The binder, a nanobody, covers a continuous patch formed by two helical stretches of the target, the short turn after them, and the edge of a neighboring strand. The patch is mixed in character. One side is rich in arginine, with acidic residues further along, and the other is a greasy strip of methionine, valine and isoleucine. The target is an EthD domain-containing protein from Chloroflexota.

Target sequence: MARISPGAARHMYKMIFGAKRKAGMSRDEFGRYWTTTHADKARKVPGIKRYVINLAPDLSGSGREMAYDGFAEAWFETEEDMRASNRSPELRIVLDDEPNLFDLSTRFSVIVQEHVIIE

Starting nanobody: QVQLQESGGGLVQAGGSLRLSCAASGSTISYYNVGWYRQAPGKEREFVATIFKSGGTNYADSVKGRFTISRDNAKNTVYLQMNSLKPEDTAVYYCAVGFFVGYLGPDFYYYWGQGTQVTVSS

The two are predicted to dock like this:
């Protein structure tokens, strides 16, 4: 579905959330939990147009600690969709689950709008 | 998950001072941006002050210079020092936690206390 003209700025809002995994959780356990148990809760959140979980790969092969273990992206068609989503009880359930997989001291969130440079 | 309890409200004469406390349990207060909101009867909740996770602060224009938000991590508590109180400051004061700036409104605050009444007599 293409409601965005090629090369044009998008009008959707995006929330980005990232963190390191909680202490004592392996990378495999973290990825599995986030993309299954946690994601099943996130699927129920109303108003999200698109939702993507990004897991940081270990490109070095060394087990070297990463600045973040991943981040999620949620797109909203309008500002009101974003606000209604954030008021929802379903989002509260997702937030209540975060301590089970994330080190909350490292958590960041930002609201952005995309400016597509290369398609 | 995080629970918040406000205290320190009460009745005070105009020109007086009060200090509100927001004690957190179930999580660490410094993981969040913490905001104070207030609600007078028949009105919507309005933003008062925010302390960011980073320690920076923001205030509503109506309280700037009179109110100070601060955080004591050892006590897991955020404070709102309210000086030079006016009758229009009369409201139930709520603390709340979220991840964004307080002036974007209450939609981005996910855990709220039960509120504490502040009444300023003329």
């Amino acid at each position: 579905m293409a409601r965005i003209s090629p090369g044009a700025a998008r009008h959707m809002y995006k929330m980005i959330f990232g963190a390191k995994r909680k202490a004592g959780m392996s990378r495999d356990e973290f990825g599995r939990y986030w993309t299954t148990t946690h994601a099943d809760k996130a699927r129920k959140v109303p108003g999200i147009k698109r939702y993507v979980i990004n897991l940081a790969p270990d490109l070095s092969g060394s087990g070297r600690e990463m600045a973040y273990d991943g981040f999620a992206e949620a797109w909203f068609e309008t500002e009101e969709d974003m606000r209604a989503s954030n008021r929802s009880p379903e989002l509260r359930i997702v937030l209540d689950d975060e301590p089970n997989l994330f080190d909350l001291s490292t958590r960041f969130s930002v609201i952005v709008q995309e400016h597509v440079i290369i398609e | 998950q995080v629970q918040l309890q406000e205290s320190g409200g009460g009745l005070v004469q105009a020109g007086g001072s009060l200090r509100l406390s927001c004690a957190a349990s179930g999580s660490t207060i410094s993981y969040y941006n913490v905001g104070w909101y207030r609600q007078a009867p028949g009105k919507e909740r309005e933003f008062v002050a925010t302390i960011f996770k980073s320690g920076g602060t923001n205030y509503a224009d109506s309280v700037k210079g009179r109110f100070t938000i601060s955080r004591d991590n050892a006590k897991n508590t955020v404070y709102l020092q309210m000086n030079s109180l006016k009758p229009e400051d009369t409201a139930v004061y709520y603390c709340a936690v979220g991840f964004f700036v307080g002036y974007l409104g209450p939609d981005f605050y996910y855990y709220w206390g039960q509120g504490t009444q502040v009444t300023v007599s003329s």

Numbering runs sequentially along each chain, so the nanobody numbers follow no antibody scheme. The structures are models, and every verdict on binding was likewise computed from a predicted interface; nothing here was measured.

In the starting model, most of the contact came from the nanobody's CDR3. Its F100 and F108 covered the greasy strip (target M15, M82, S109, V110, I111), and its D107 paired with target R83 and R87. Its Y110 and Y111 reached target N86, L91, R92, L95 and D96. At the edges, K53 in CDR2 hydrogen-bonded to the backbone of target R107, Y31 in CDR1 lay against target L104 and S105, and Q1 met target D96.

## Design 1: D107→L

D107→L was predicted to weaken binding to the target greatly, so the starting nanobody remained the parent. D107 sits in CDR3, where it made salt bridges to target R83 and R87. The model gave no reliable placement for the leucine. The likely reason is charge: leucine cannot pair with two arginines.

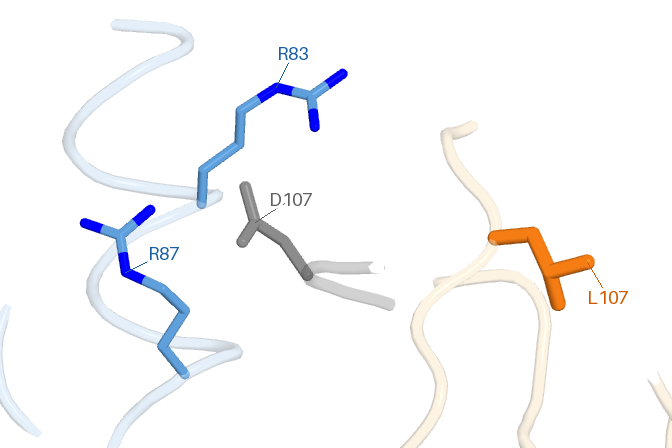
D107→L laid onto the earlier design's pose, with target residues R83 and R87. Here and below, any dashes link polar atoms that lie close in one sampled model; the text counts only contacts that most of the models share.

## Design 2: K53→R with F99→N

The predicted affinity of the K53→R, F99→N variant for the target decreased, and the parent was kept. In CDR2, R53 still hydrogen-bonded to the backbone of target R107 and added the backbone of target S105. In CDR3, F99 had packed against target R107, whereas N99 made only slight contact with target R107 and S109. The smaller, polar asparagine probably covered less of this edge, though the paired design cannot assign the loss to either mutation.

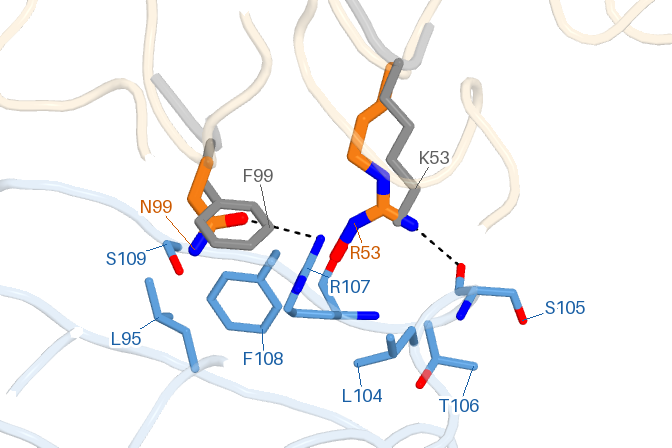
K53→R and F99→N beside target residues L95, L104, S105, T106, R107, F108 and S109.

## Design 3: K53→G with Y110→I

The modeled complex suggested that K53→G with Y110→I, versus the parent, loosened binding to the target severely. The parent stayed in place. Y110 in CDR3 had hydrogen-bonded to target N86 and packed on target N86, L91 and L95, while K53 held the backbone of target R107. Neither replacement could be placed with confidence. Glycine has no side chain to hydrogen-bond and isoleucine has no hydroxyl, so both mutations may have cost polar contacts; their shares cannot be separated.

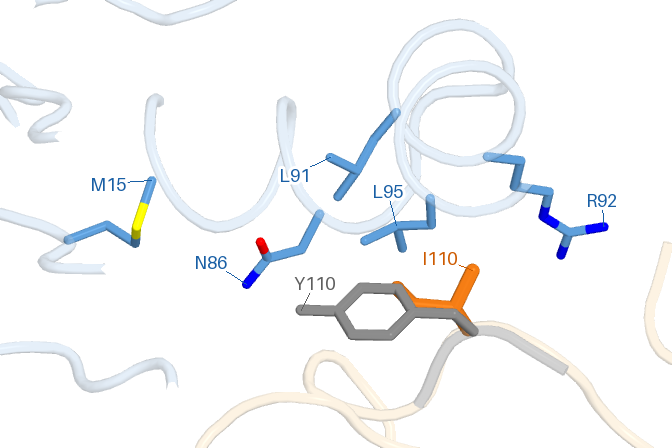
Y110→I beside target residues M15, N86, L91, R92 and L95.

## Design 4: K53→G with F99→L

The variant carrying K53→G and F99→L was predicted to be strongly destabilizing for binding, and it was not carried forward. The parent's K53 bonded to the backbone of target R107, and its F99 packed on the same residue. Both mutations therefore altered how the nanobody met target R107, and the model settled on no dependable position for either new residue. Loss of the lysine side chain is a plausible contributor, but F99→L was not tested apart from it.

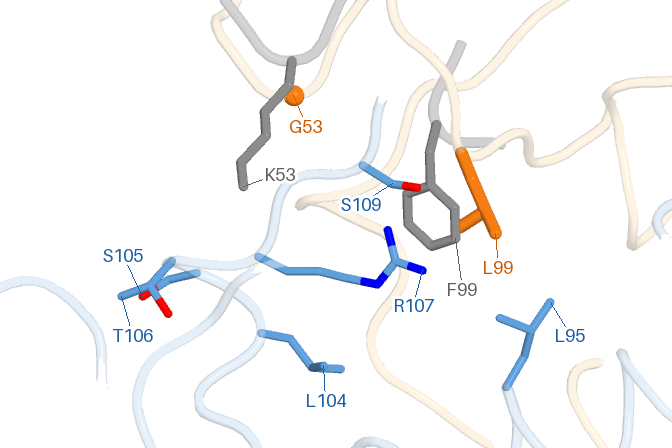
F99→L and K53→G beside target residues L95, L104, S105, T106, R107 and S109.

## Design 5: F100→L

F100→L was predicted to strengthen binding to the target, and it became the new parent. F100, in CDR3, had packed on target M15, S109, V110 and I111. L100 kept the last three and gave up M15, while the nanobody's own L104 came to rest on target I111. Leucine is smaller than phenylalanine but still hydrophobic, which may suit this greasy strip better.

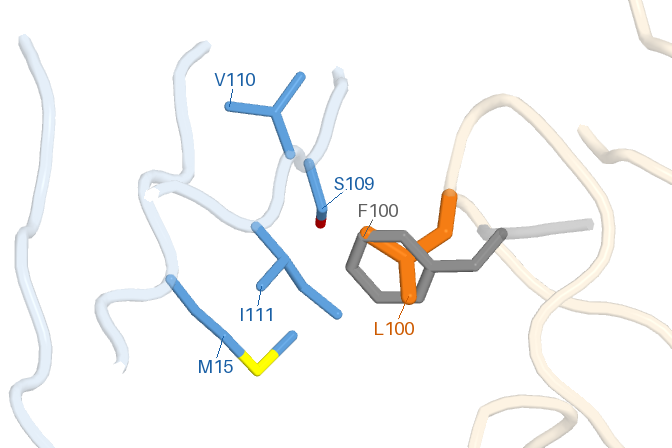
F100→L beside target residues M15, S109, V110 and I111.

## Design 6: K53→R with L104→V

The predicted affinity of the K53→R, L104→V variant for the target increased, and the pair was carried forward. In this parent, K53 already hydrogen-bonded to the backbone of target S105 and R107, and R53 did the same. V104 in CDR3 kept its backbone hydrogen bond to target R83 but lost the packing on target I111. Elsewhere, Q1 gained hydrogen bonds to target E98 and R107, and F99 packed on target L95. Those gains may account for the improvement, but which mutation prompted them is unresolved.

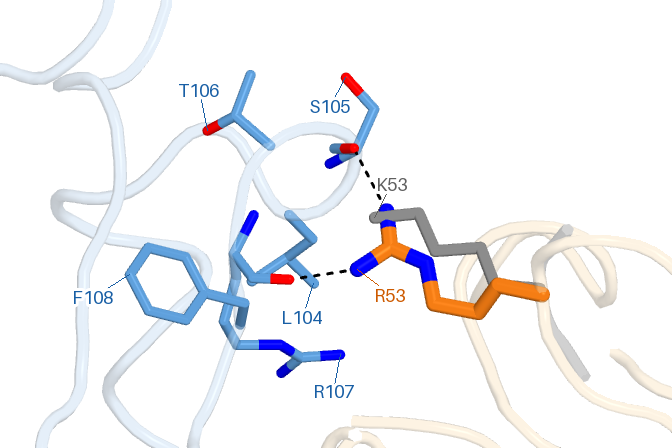
K53→R beside target residues L104, S105, T106, R107 and F108.

## Design 7: S27→F with Y111→W

The modeled complex suggested that S27→F with Y111→W, versus the parent, loosened binding to the target by a wide margin. The parent was retained. S27 in CDR1 had made only marginal contact with target L104. Y111 in CDR3 did more, packing on target R92 and hydrogen-bonding to target D96. Neither new aromatic residue had a trustworthy position in the model. Both are bulkier than what they replaced, so crowding is possible, at one site or both.

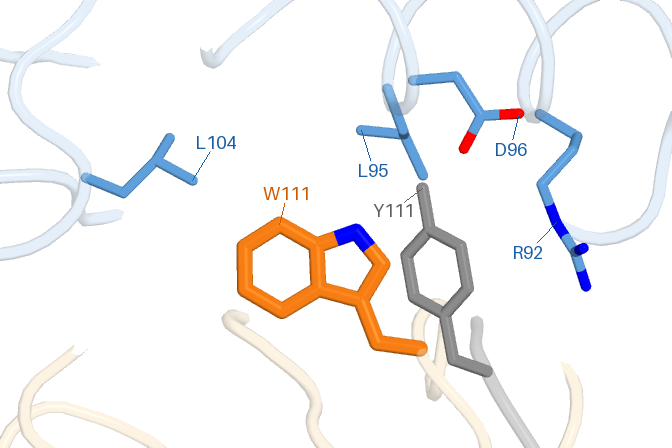
S27→F and Y111→W beside target residues R92, L95, D96 and L104.

## Design 8: T28→K with V101→E

The variant with T28→K and V101→E was predicted to be neutral for binding, so the parent did not change. Position 28 in CDR1 had no steady target contact before or after. V101 in CDR3 had paired backbone to backbone with target S109 and packed on target V110, and E101 did neither. Meanwhile L100 reached target M15, Y103 packed on target I111 and Y111 on target L95. Q1 lost its bond to target R107, F99 its packing on target S109, and V104 its backbone bond to target R83. Gains and losses may have roughly cancelled.

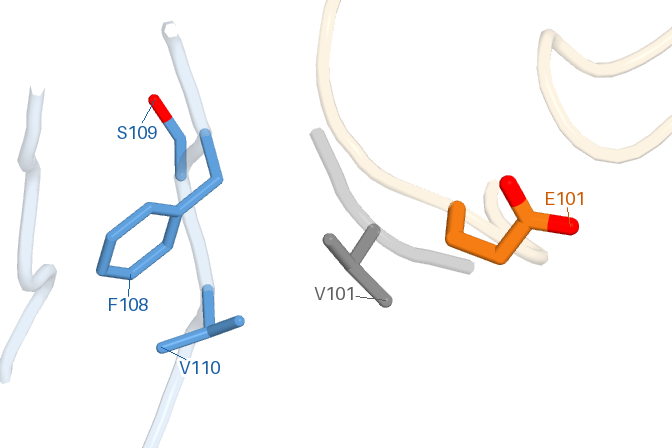
V101→E beside target residues F108, S109 and V110.

## Design 9: F108→Y with Y111→D

F108→Y with Y111→D was predicted to weaken binding to the target greatly, and the parent was kept. Y108 held most of the packing of F108 but lost target M82. D111 made a salt bridge with target R92 in place of the tyrosine's packing there and its hydrogen bond to target D96. Q1 also lost its bonds to target L95, D96 and E98, despite new contacts from Y32 and F99. An acid at position 111 may be repelled by acidic target D96, although the pairing leaves the share of F108→Y open.

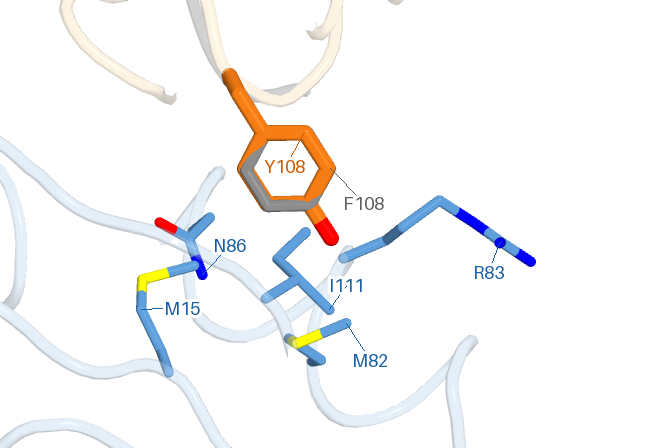
F108→Y beside target residues M15, M82, R83, N86 and I111.

## Design 10: D107→F with Y111→F

The predicted affinity of the D107→F, Y111→F variant for the target decreased sharply, and the parent stood. F107 packed on target R83 but lost both salt bridges, to R83 and R87. F111 packed on target L95 and no longer touched target R92 or D96. Q1 lost its bonds to target D96, E98 and R107. Phenylalanine has neither the charge of aspartate nor the hydroxyl of tyrosine, a likely reason for the loss at both positions together.

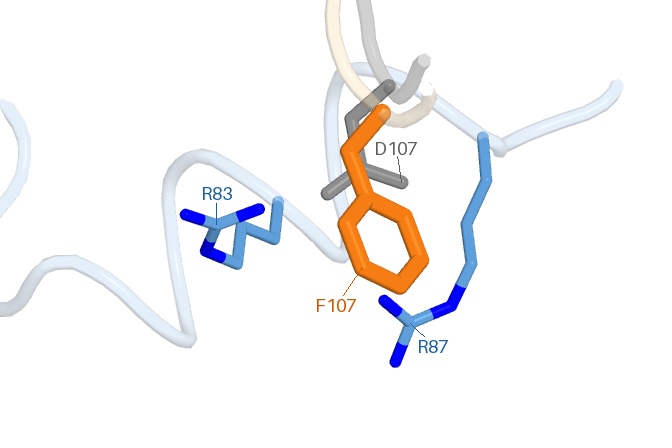
D107→F beside target residues R83 and R87.

## Design 11: L100→A

The modeled complex suggested that L100→A, versus the parent, loosened binding to the target severely, so it was dropped. L100 had packed on target S109, V110 and I111; A100 kept only a faint contact with target S109. V104 also lost its backbone bond to target R83. Alanine is probably too small to fill the space that leucine occupied. With a single mutation, the loss belongs to this position.

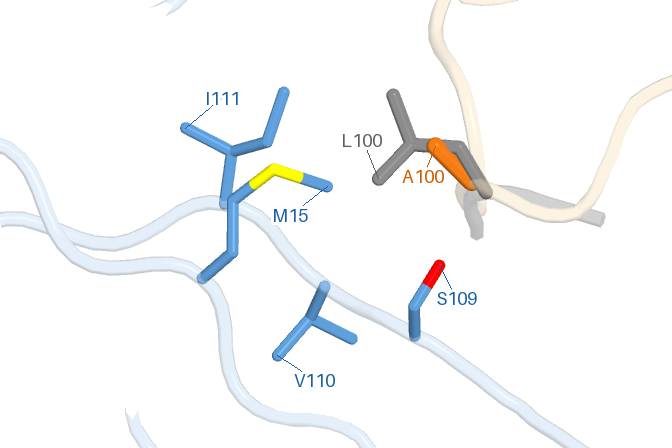
L100→A beside target residues M15, S109, V110 and I111.

## Design 12: S27→Y with R53→K

The variant with S27→Y and R53→K was predicted to be strongly destabilizing for binding, and the parent was unchanged. K53 kept the hydrogen bonds of R53 to the backbone of target S105 and R107. Y27 made no steady contact with the target. Y110 gained packing on target R92, but Q1 lost its bonds to target L95, D96 and E98. The contacts at the two mutated positions do not explain so large a drop, and the pair cannot be untangled.

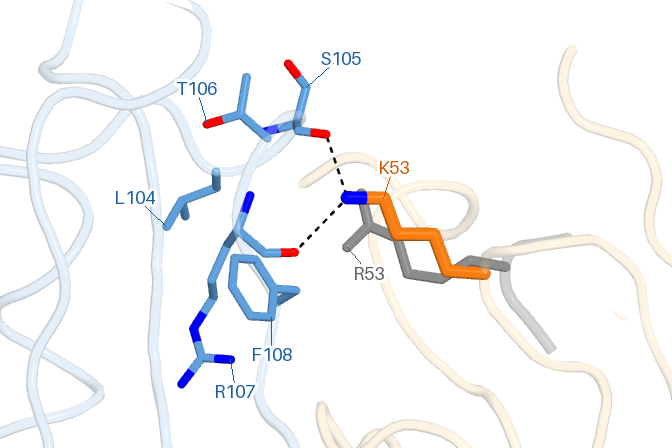
R53→K beside target residues L104, S105, T106, R107 and F108.

## Design 13: V101→E with G105→D

V101→E with G105→D was predicted to strengthen binding to the target, and both mutations entered the new parent. E101 again lacked steady target contact, giving up the valine's contacts with target S109 and V110. G105 in CDR3 had touched nothing steadily, whereas D105 formed a salt bridge with target R83. The wider changes largely repeated those of design 8, including L100 on target M15 and Y103 on target I111. Since V101→E with T28→K had been neutral, the new charge pair is the likelier source of the gain, though G105→D was never tested alone.

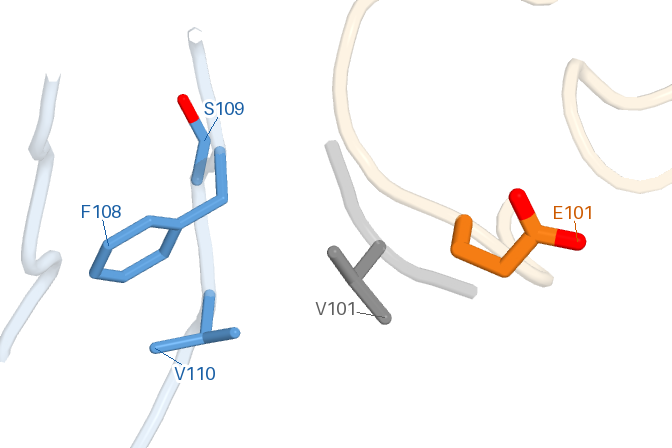
V101→E beside target residues F108, S109 and V110.

## Design 14: Y111→Q

The predicted affinity of the Y111→Q variant for the target decreased sharply, and the parent was kept. Y111 had packed on target R92, L95 and D96 and hydrogen-bonded to D96, including its backbone. Q111 retained only a hydrogen bond to target R92. Q1 packed on target D96 but lost its bonds to target L95, D96 and E98. Glutamine is polar but has no aromatic ring, which probably cost the packing.

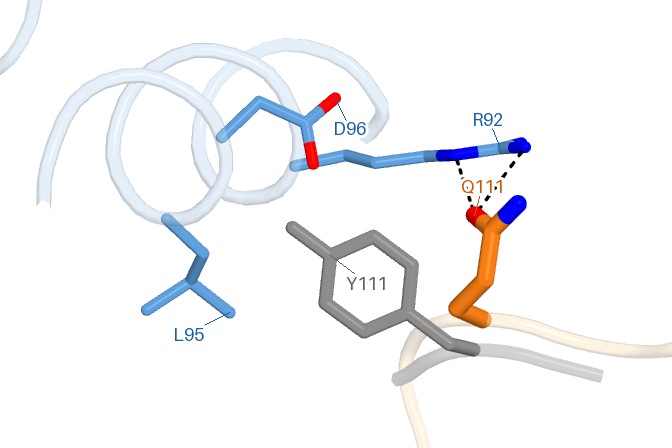
Y111→Q beside target residues R92, L95 and D96.

## Design 15: L100→H with Y110→P

The modeled complex suggested that L100→H with Y110→P, versus the parent, loosened binding to the target, and the parent was retained. H100 hydrogen-bonded to target N86 and S109 but packed only on I111, losing target M15 and V110. P110 kept its backbone bond to target R92 and its packing on L95, but lost the tyrosine's contacts with target N86 and L91. Q1 lost several bonds as well. Exchanging greasy packing for polar contact may have been a poor trade, with the two mutations' shares unknown.

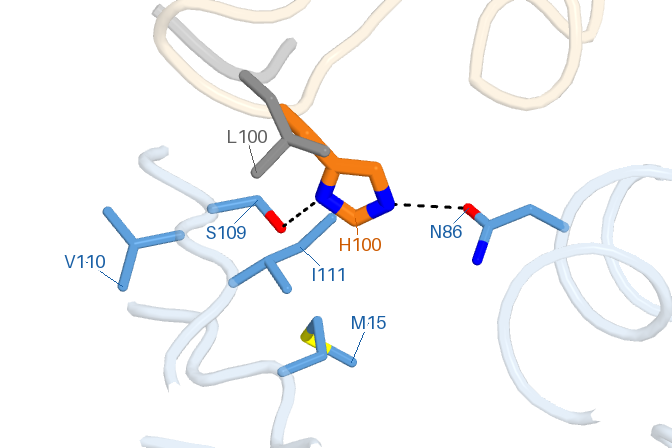
L100→H beside target residues M15, N86, S109, V110 and I111.

## What this target wants from a binder

The best design overall was the one carrying K53→R, F100→L, V101→E, L104→V and G105→D, predicted to bind far more strongly than the starting nanobody.

Final nanobody: QVQLQESGGGLVQAGGSLRLSCAASGSTISYYNVGWYRQAPGKEREFVATIFRSGGTNYADSVKGRFTISRDNAKNTVYLQMNSLKPEDTAVYYCAVGFLEGYVDPDFYYYWGQGTQVTVSS

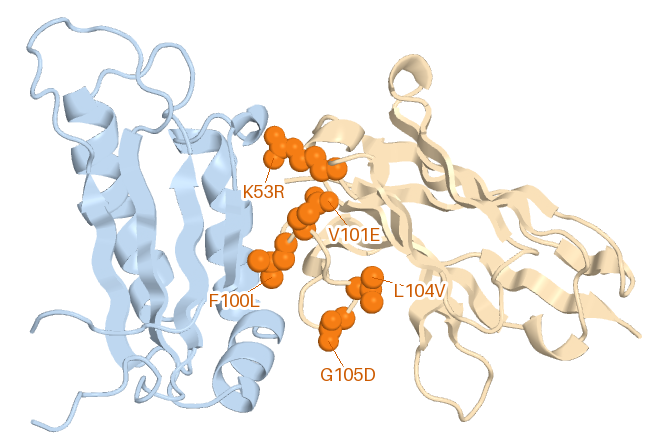
The whole final complex, target in pale blue and nanobody in pale orange, with the side chains that differ from the start as orange spheres.

The predictions favor an acid at nanobody position 107, facing target R83 and R87. Leucine alone failed there, and phenylalanine failed in a pair. A second acid at 105, near target R83, probably helps.

Position 100 wants a mid-sized hydrophobic residue against target S109, V110 and I111. Leucine was predicted to beat phenylalanine, and alanine lost heavily; histidine lost only in company. Position 111 wants tyrosine beside target R92, L95 and D96. Glutamine failed alone, and tryptophan, aspartate and phenylalanine failed in pairs.

The evidence is softer elsewhere. Tyrosine at 110 and phenylalanine at 99 and 108 look worth keeping, but their replacements were tested only in pairs. Position 53 seems to need a long, basic side chain reaching the backbone of target S105 and R107; glycine appeared in two failures, and arginine's edge over lysine is unproven. Position 101 appears tolerant. Large aromatics at 27 are best avoided, tentatively, since both were tested with other mutations. Finally, Q1's bonds to target D96 and E98 are worth watching, because one or both vanished in several of the weaker designs.